# Design review: a minibinder against an Enterococcaceae DUF1093 protein

The starting design is a 76-residue minibinder that lays its third helix along a helical stretch of the target, a DUF1093 domain-containing protein from Enterococcaceae. No experiments stand behind the structures or binding outcomes here; all are computed predictions.

Target sequence: MKKLVGAIALLLLLFGGYKGYEYYDQTYKSQVAYAKVPEAVPPLTDTLDGSGEKVRGLKSYDYDLNFVTKDGKTIQLGYTISSENPTPFEPNSYVKAEVSQKRVTSGPTAIDENQVPEDVLTKLK

Starting design: ENPPSYPEEELIRAFDAAFDAGARTHKEVQAELRKRGFPKVPKQEFDYLFDPVGFMRYLRFLRLLLHITMKYYLLD

A model of the two together, with the target as the first chain:
């Protein structure tokens, strides 16, 4: 009985460890990626907090961007610009970021078209 | 990039303290942050810190379970 309980506990720990690694890999293991800002500017909306309530005095542009990594993978991710008077990304411009499978981890920052790797640029156009 | 609402280190400590107080859901953690002087953190900034702090605590929990399993069944 004691050995069986220990074996079950160990299997649960291995499963938990595997799920923890999977979560880390999907969420925080980031890489450089590029996106083309859509021509359409998203609507200006109220900024919401972590509980879904309005943050008074803040407005947001909620973007849904298609990032292309240096190795040619496409990852669709949301990014929100928030401030008292946010400035949207320039339509049809290019941005550089660091992204994981689940989030933008750094940036996005505007870049010139000539700074986008040629093979990535082909996929963005 | 969005301007930060609060100094990151202070906000991380507040998240950790909220979890220590027993908050688990986004609403519960936001309520604890408000009590600690960090009201109205925008959702994107909130999620950027909620998830990593929560994940580090999950790893601490796994470490504790491993310790108990080892002590109770292997090193007793």

Along helix 3, binder Phe55, Tyr58, Leu62, Leu65, Leu66 and Tyr73 follow the target helix from Tyr24 back to Lys2. Binder Pro52 rests on target Tyr28, and binder Asp51 forms a salt bridge with target Arg103. Binder Asn2 and Gln44 hydrogen-bond to the target strand around Thr80, while binder Gln30, Lys40, Pro42, Lys43 and Phe46 meet the target loop from Thr47 to Val55.

## Tyr48Arg

Carrying Tyr48Arg, the binder is predicted to hold the target more strongly than the starting design does. Both residues hydrogen-bond from helix 3 to the backbone of target Val104, so the local contact does not explain the gain. Elsewhere, binder Arg34 gains a salt bridge to target Asp49 and a hydrogen bond to target Ser51, which may contribute. This mutant becomes the current lead.

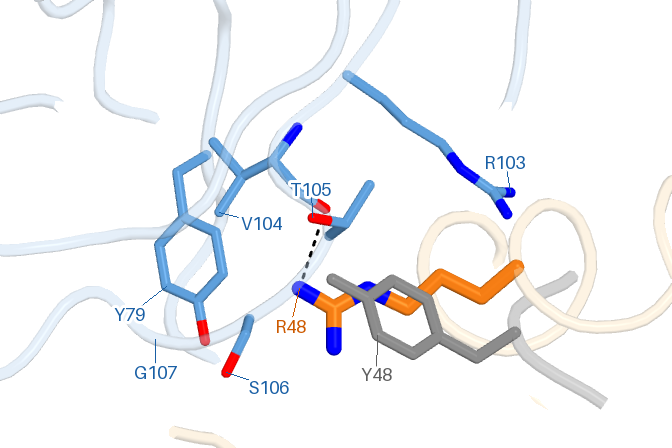
Tyr48Arg, with the old side chain in gray, the new one in orange, and target residues including Tyr79, Arg103 and Val104 in blue. The close-ups each come from a single predicted structure, whose polar contacts are dashed; a bond that most other predictions lack is treated as absent in the text.

## Asp51Ile

For Asp51Ile, the predicted call is reduced binding. In the current lead, this helix 3 aspartate only grazes target Tyr23 and Tyr28. Isoleucine sits against both, but binder Phe55 loses its contact with target Tyr23. That loss may be the cost, as may removing a negative charge near target Arg103. Asp51 stays.

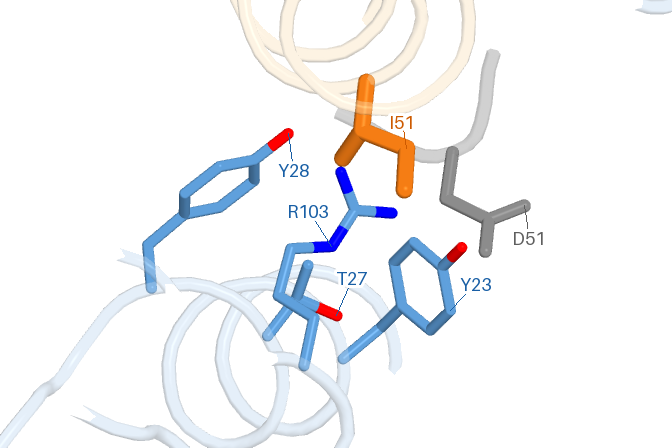
Asp51Ile with target Tyr23, Thr27, Tyr28 and Arg103.

## Lys43Arg

Applied to the current lead, Lys43Arg is predicted to favor binding. At the start of helix 3, either residue makes a backbone-to-backbone hydrogen bond with target Leu48 and touches target Asp49 and Gly50. Any benefit seems indirect: binder Gln30 and Lys40 gain hydrogen bonds to the target loop's backbone, though some contacts elsewhere disappear. Arg43 is carried forward.

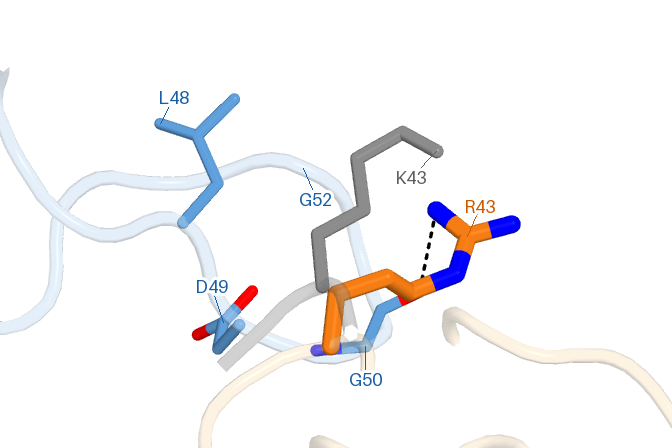
Lys43Arg beside target Leu48, Asp49, Gly50 and Gly52.

## Gln30Met

The computed affinity of the Gln30Met mutant is on par with the current lead. Methionine keeps this helix 2 position against target Asp49 and Ser51 but drops the hydrogen bond to the backbone of target Gly50. A new backbone bond from binder Val41 to that glycine may compensate. The lead keeps Gln30.

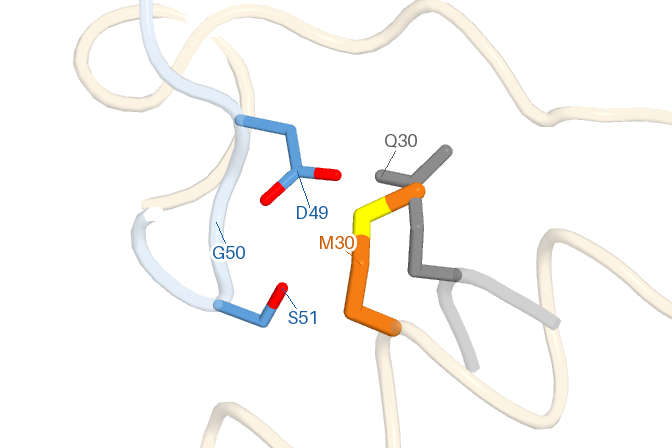
Gln30Met with target Asp49, Gly50 and Ser51.

## Leu65Asp

With Leu65Asp, the modelled interaction is far weaker than that of the current lead. The helix 3 leucine covers target Ala9, Leu12 and Leu13, whereas aspartate reaches only Leu13. A carboxylate is costly to strip of water, and this nonpolar patch probably offers nothing in return. Leu65 stays.

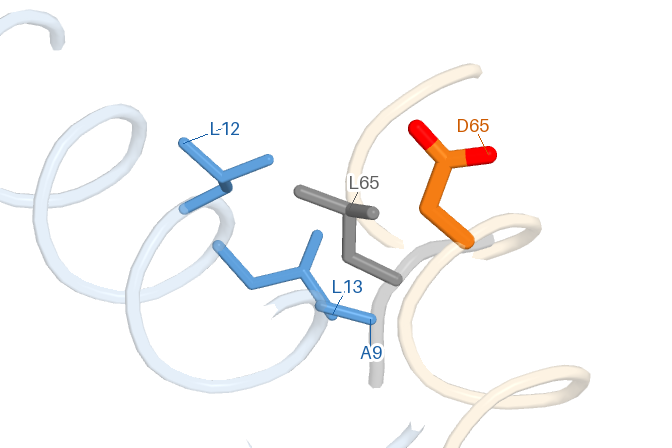
Leu65Asp facing target Ala9, Leu12 and Leu13.

## Ile68Leu

The prediction for Ile68Leu is no change in binding. Isoleucine in helix 3 leans on target Ala9, while leucine only brushes target Gly6 and Ala9. The exact fit here appears to matter little, and the mutation is not adopted.

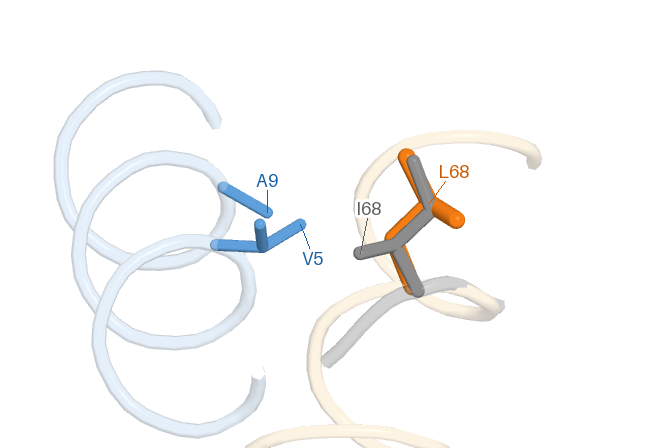
Ile68Leu near target Val5 and Ala9.

## Pro52Phe

Introduced into the current lead, Pro52Phe favors binding in the prediction. Phenylalanine keeps proline's contact with target Tyr28 and adds a hydrogen bond to it through the binder backbone. Proline lacks an amide hydrogen, so replacing it may free a donor in helix 3, and the aromatic ring may also suit the tyrosine. This mutant becomes the current lead.

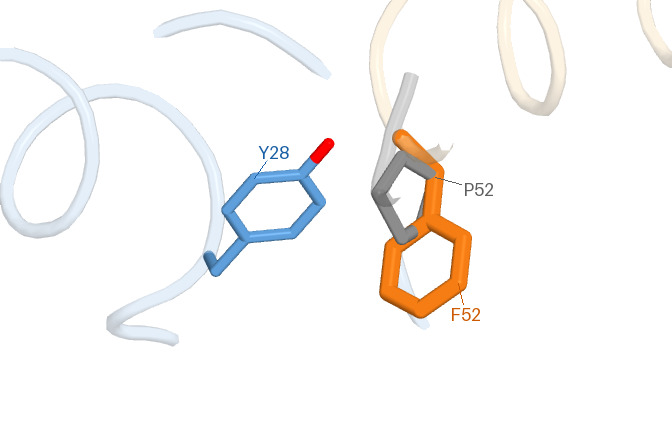
Pro52Phe beside target Tyr28.

## Arg43Lys

In silico, the Arg43Lys mutant's affinity is level with the current lead. Restoring lysine preserves the backbone bond with target Leu48 and the contact with target Asp49, losing some packing against Leu48. Arginine's earlier advantage does not show with Phe52 present, so it may depend on context. Arg43 remains.

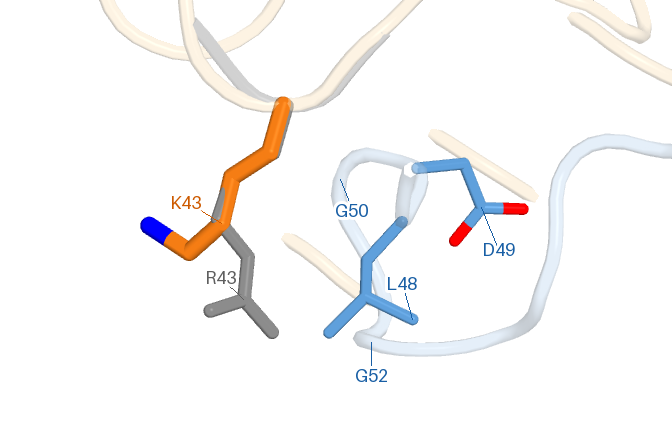
Arg43Lys with target Leu48, Asp49, Gly50 and Gly52.

## Val41Leu

Carrying Val41Leu, the binder forms a far weaker predicted interaction than the current lead. Both versions of this loop residue merely skim target Leu48, Asp49, Gly50 and Val55. However, binder Lys40 picks up new contacts, and binder Asn2 loses its hold on target Thr80, Ile81 and Ser82. The larger side chain may shift the binder loop and unseat the N-terminus. Val41 stays.

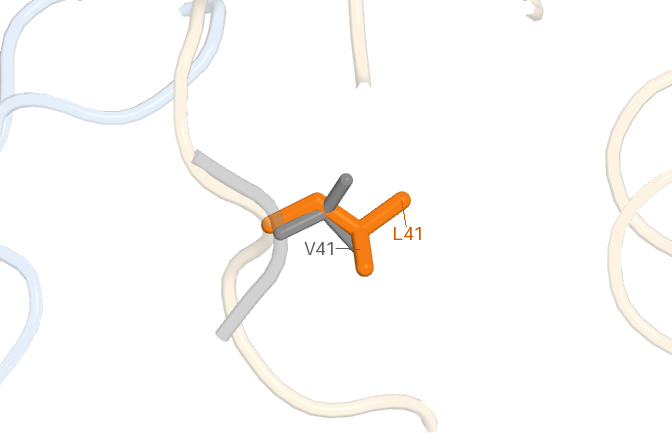
Val41Leu, with no target residue close enough to be drawn.

## Tyr72Glu

For Tyr72Glu, the predicted call is no effect on binding. Near the end of helix 3, tyrosine lies against target Lys2, which glutamate scarcely reaches. No salt bridge appears despite the opposite charges, and the lead keeps Tyr72.

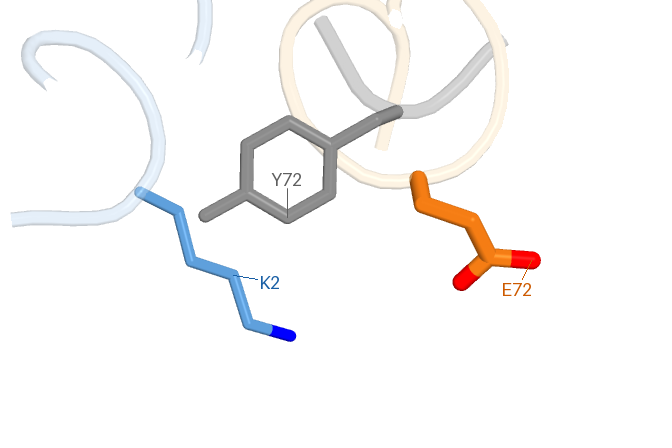
Tyr72Glu near target Lys2.

## Lys40Ser

Applied to the current lead, Lys40Ser is expected to disfavor binding. The loop lysine rests against target Val55, but serine hardly meets it, suggesting that lysine's long aliphatic stem is useful. The salt bridge from binder Arg34 to target Glu53 also disappears. Lys40 stays.

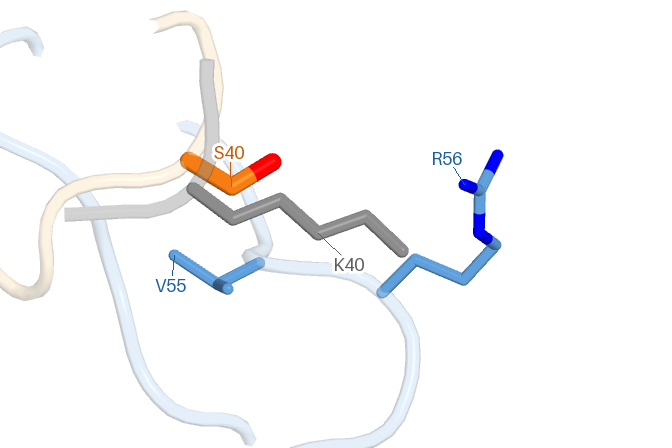
Lys40Ser with target Val55 and Arg56.

## Tyr73Asp

The modelled affinity of Tyr73Asp is about that of the current lead. Tyrosine touches target Gly6, whereas aspartate has no consistent partner, so this contact at the tip of helix 3 seems dispensable. The mutation is not kept.

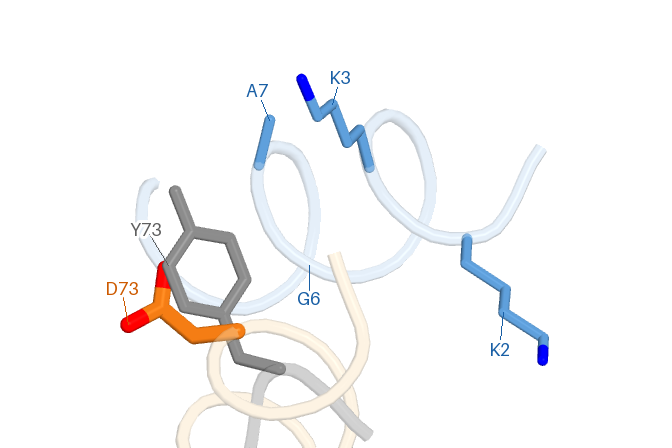
Tyr73Asp with target Lys2, Lys3, Gly6 and Ala7.

## Leu65Phe

With Leu65Phe, the predicted interaction matches that of the current lead. Leucine here contacts target Leu13, and phenylalanine reaches target Ala9 as well. Taken with the aspartate mutant, this suggests that the site needs nonpolar character but gains nothing from extra bulk. Leu65 remains.

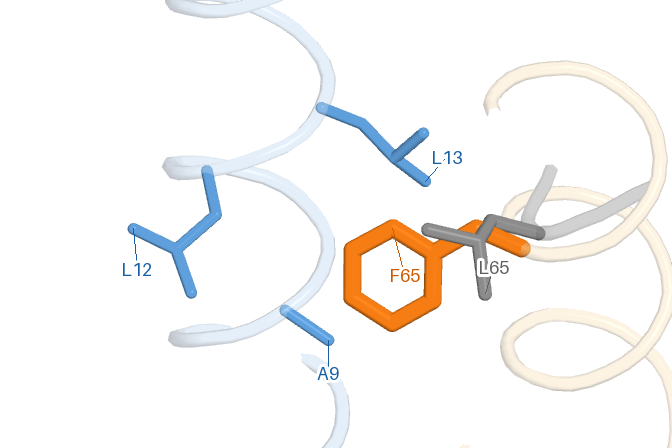
Leu65Phe facing target Ala9, Leu12 and Leu13.

## Phe52Trp

The computed call for Phe52Trp is unchanged binding. Tryptophan retains both the packing and the backbone hydrogen bond with target Tyr28, so phenylalanine apparently already supplies what the site can use. Phe52 stays.

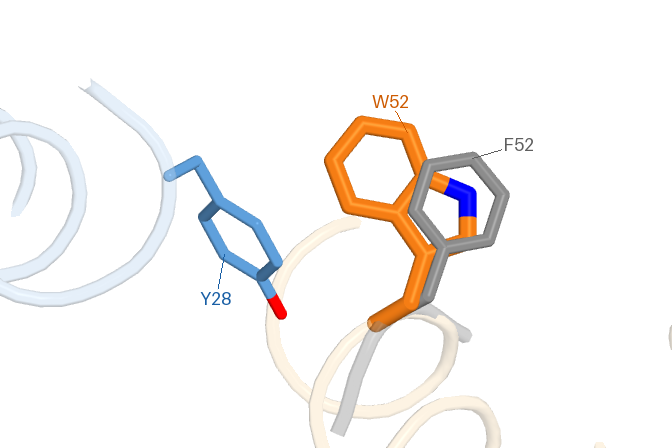
Phe52Trp beside target Tyr28.

## Tyr73Phe

In the current lead, Tyr73Phe is predicted to be binding-neutral. Either ring lies against target Gly6, and the hydroxyl appears unnecessary, consistent with this position's tolerance of aspartate. The lead is unchanged.

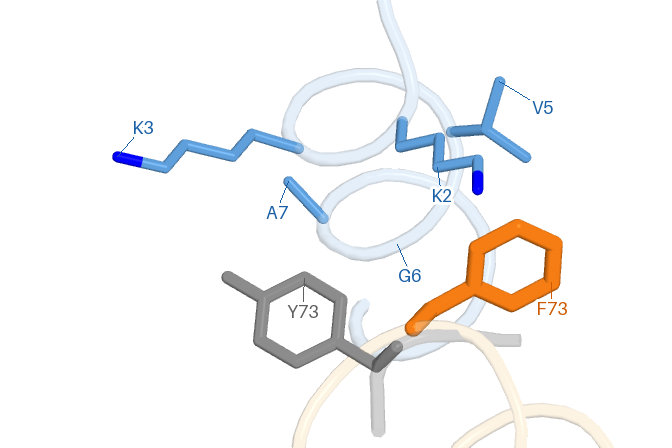
Tyr73Phe with target residues including Lys2, Val5 and Gly6.

## Phe55Ile

In silico, the Phe55Ile mutant's affinity declines relative to the current lead. The helix 3 phenylalanine spans target Gly20, Tyr23, Tyr24 and Tyr28, while isoleucine keeps only Gly20 and Tyr23. A flat ring probably fills the space over the glycine and reaches the surrounding tyrosines better than a short, branched chain. Phe55 stays.

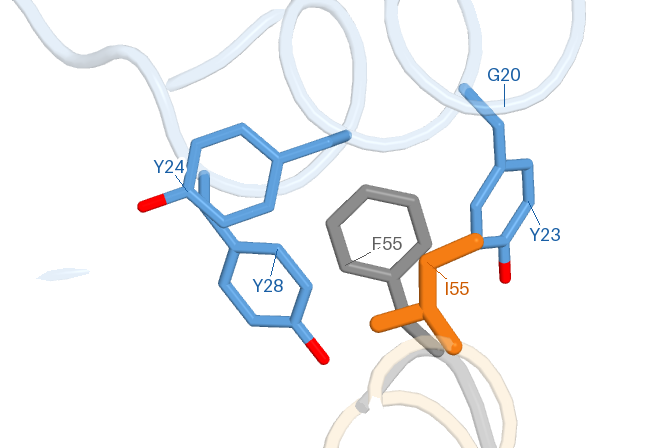
Phe55Ile among target Gly20, Tyr23, Tyr24 and Tyr28.

## The final design: Lys43Arg, Tyr48Arg and Pro52Phe

The best design of the series carries Lys43Arg, Tyr48Arg and Pro52Phe. It is predicted to bind far better than the start, and its interface is modelled with confidence.

Final sequence: ENPPSYPEEELIRAFDAAFDAGARTHKEVQAELRKRGFPKVPRQEFDRLFDFVGFMRYLRFLRLLLHITMKYYLLD

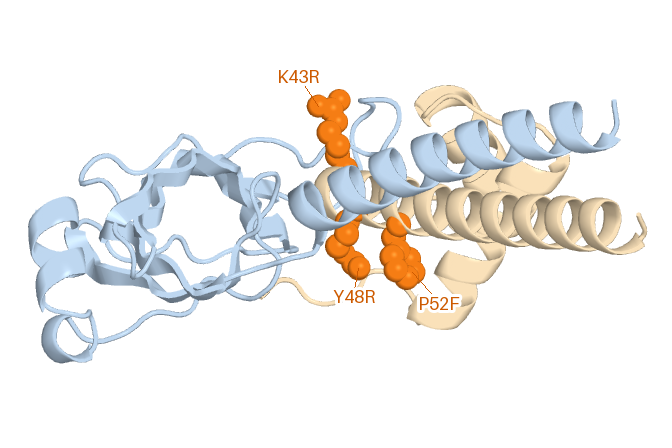
The whole final complex, with the target in pale blue, the binder in pale orange and the side chains that differ from the start as orange spheres.

## What this target wants from a binder

Along the target helix, the predictions favor a nonpolar binder face: an aromatic ring at position 55 over target Gly20, phenylalanine or tryptophan at 52 against target Tyr28, and leucine or phenylalanine at 65 against target Leu13. Binder positions 68, 72 and 73 tolerate the substitutions tried.

Around the target's loops, they favor binder Asp51 near target Arg103, a long side chain such as lysine at 40 against target Val55, and arginine over tyrosine at 48, although Arg48 shows no steady contact in the final model. Position 43 bonds through its backbone and accepts arginine or lysine once Phe52 is present. Binder Asn2 and Gln44 hold the target strand, and binder Arg34 pairs with target Asp49 and Glu53, though no mutant tests these directly.

The largest predicted penalties come from placing aspartate at binder position 65 and from enlarging binder Val41 to leucine, despite its slight contact with the target. The predictions also argue against proline at 52, isoleucine at 51 or 55, and serine at 40.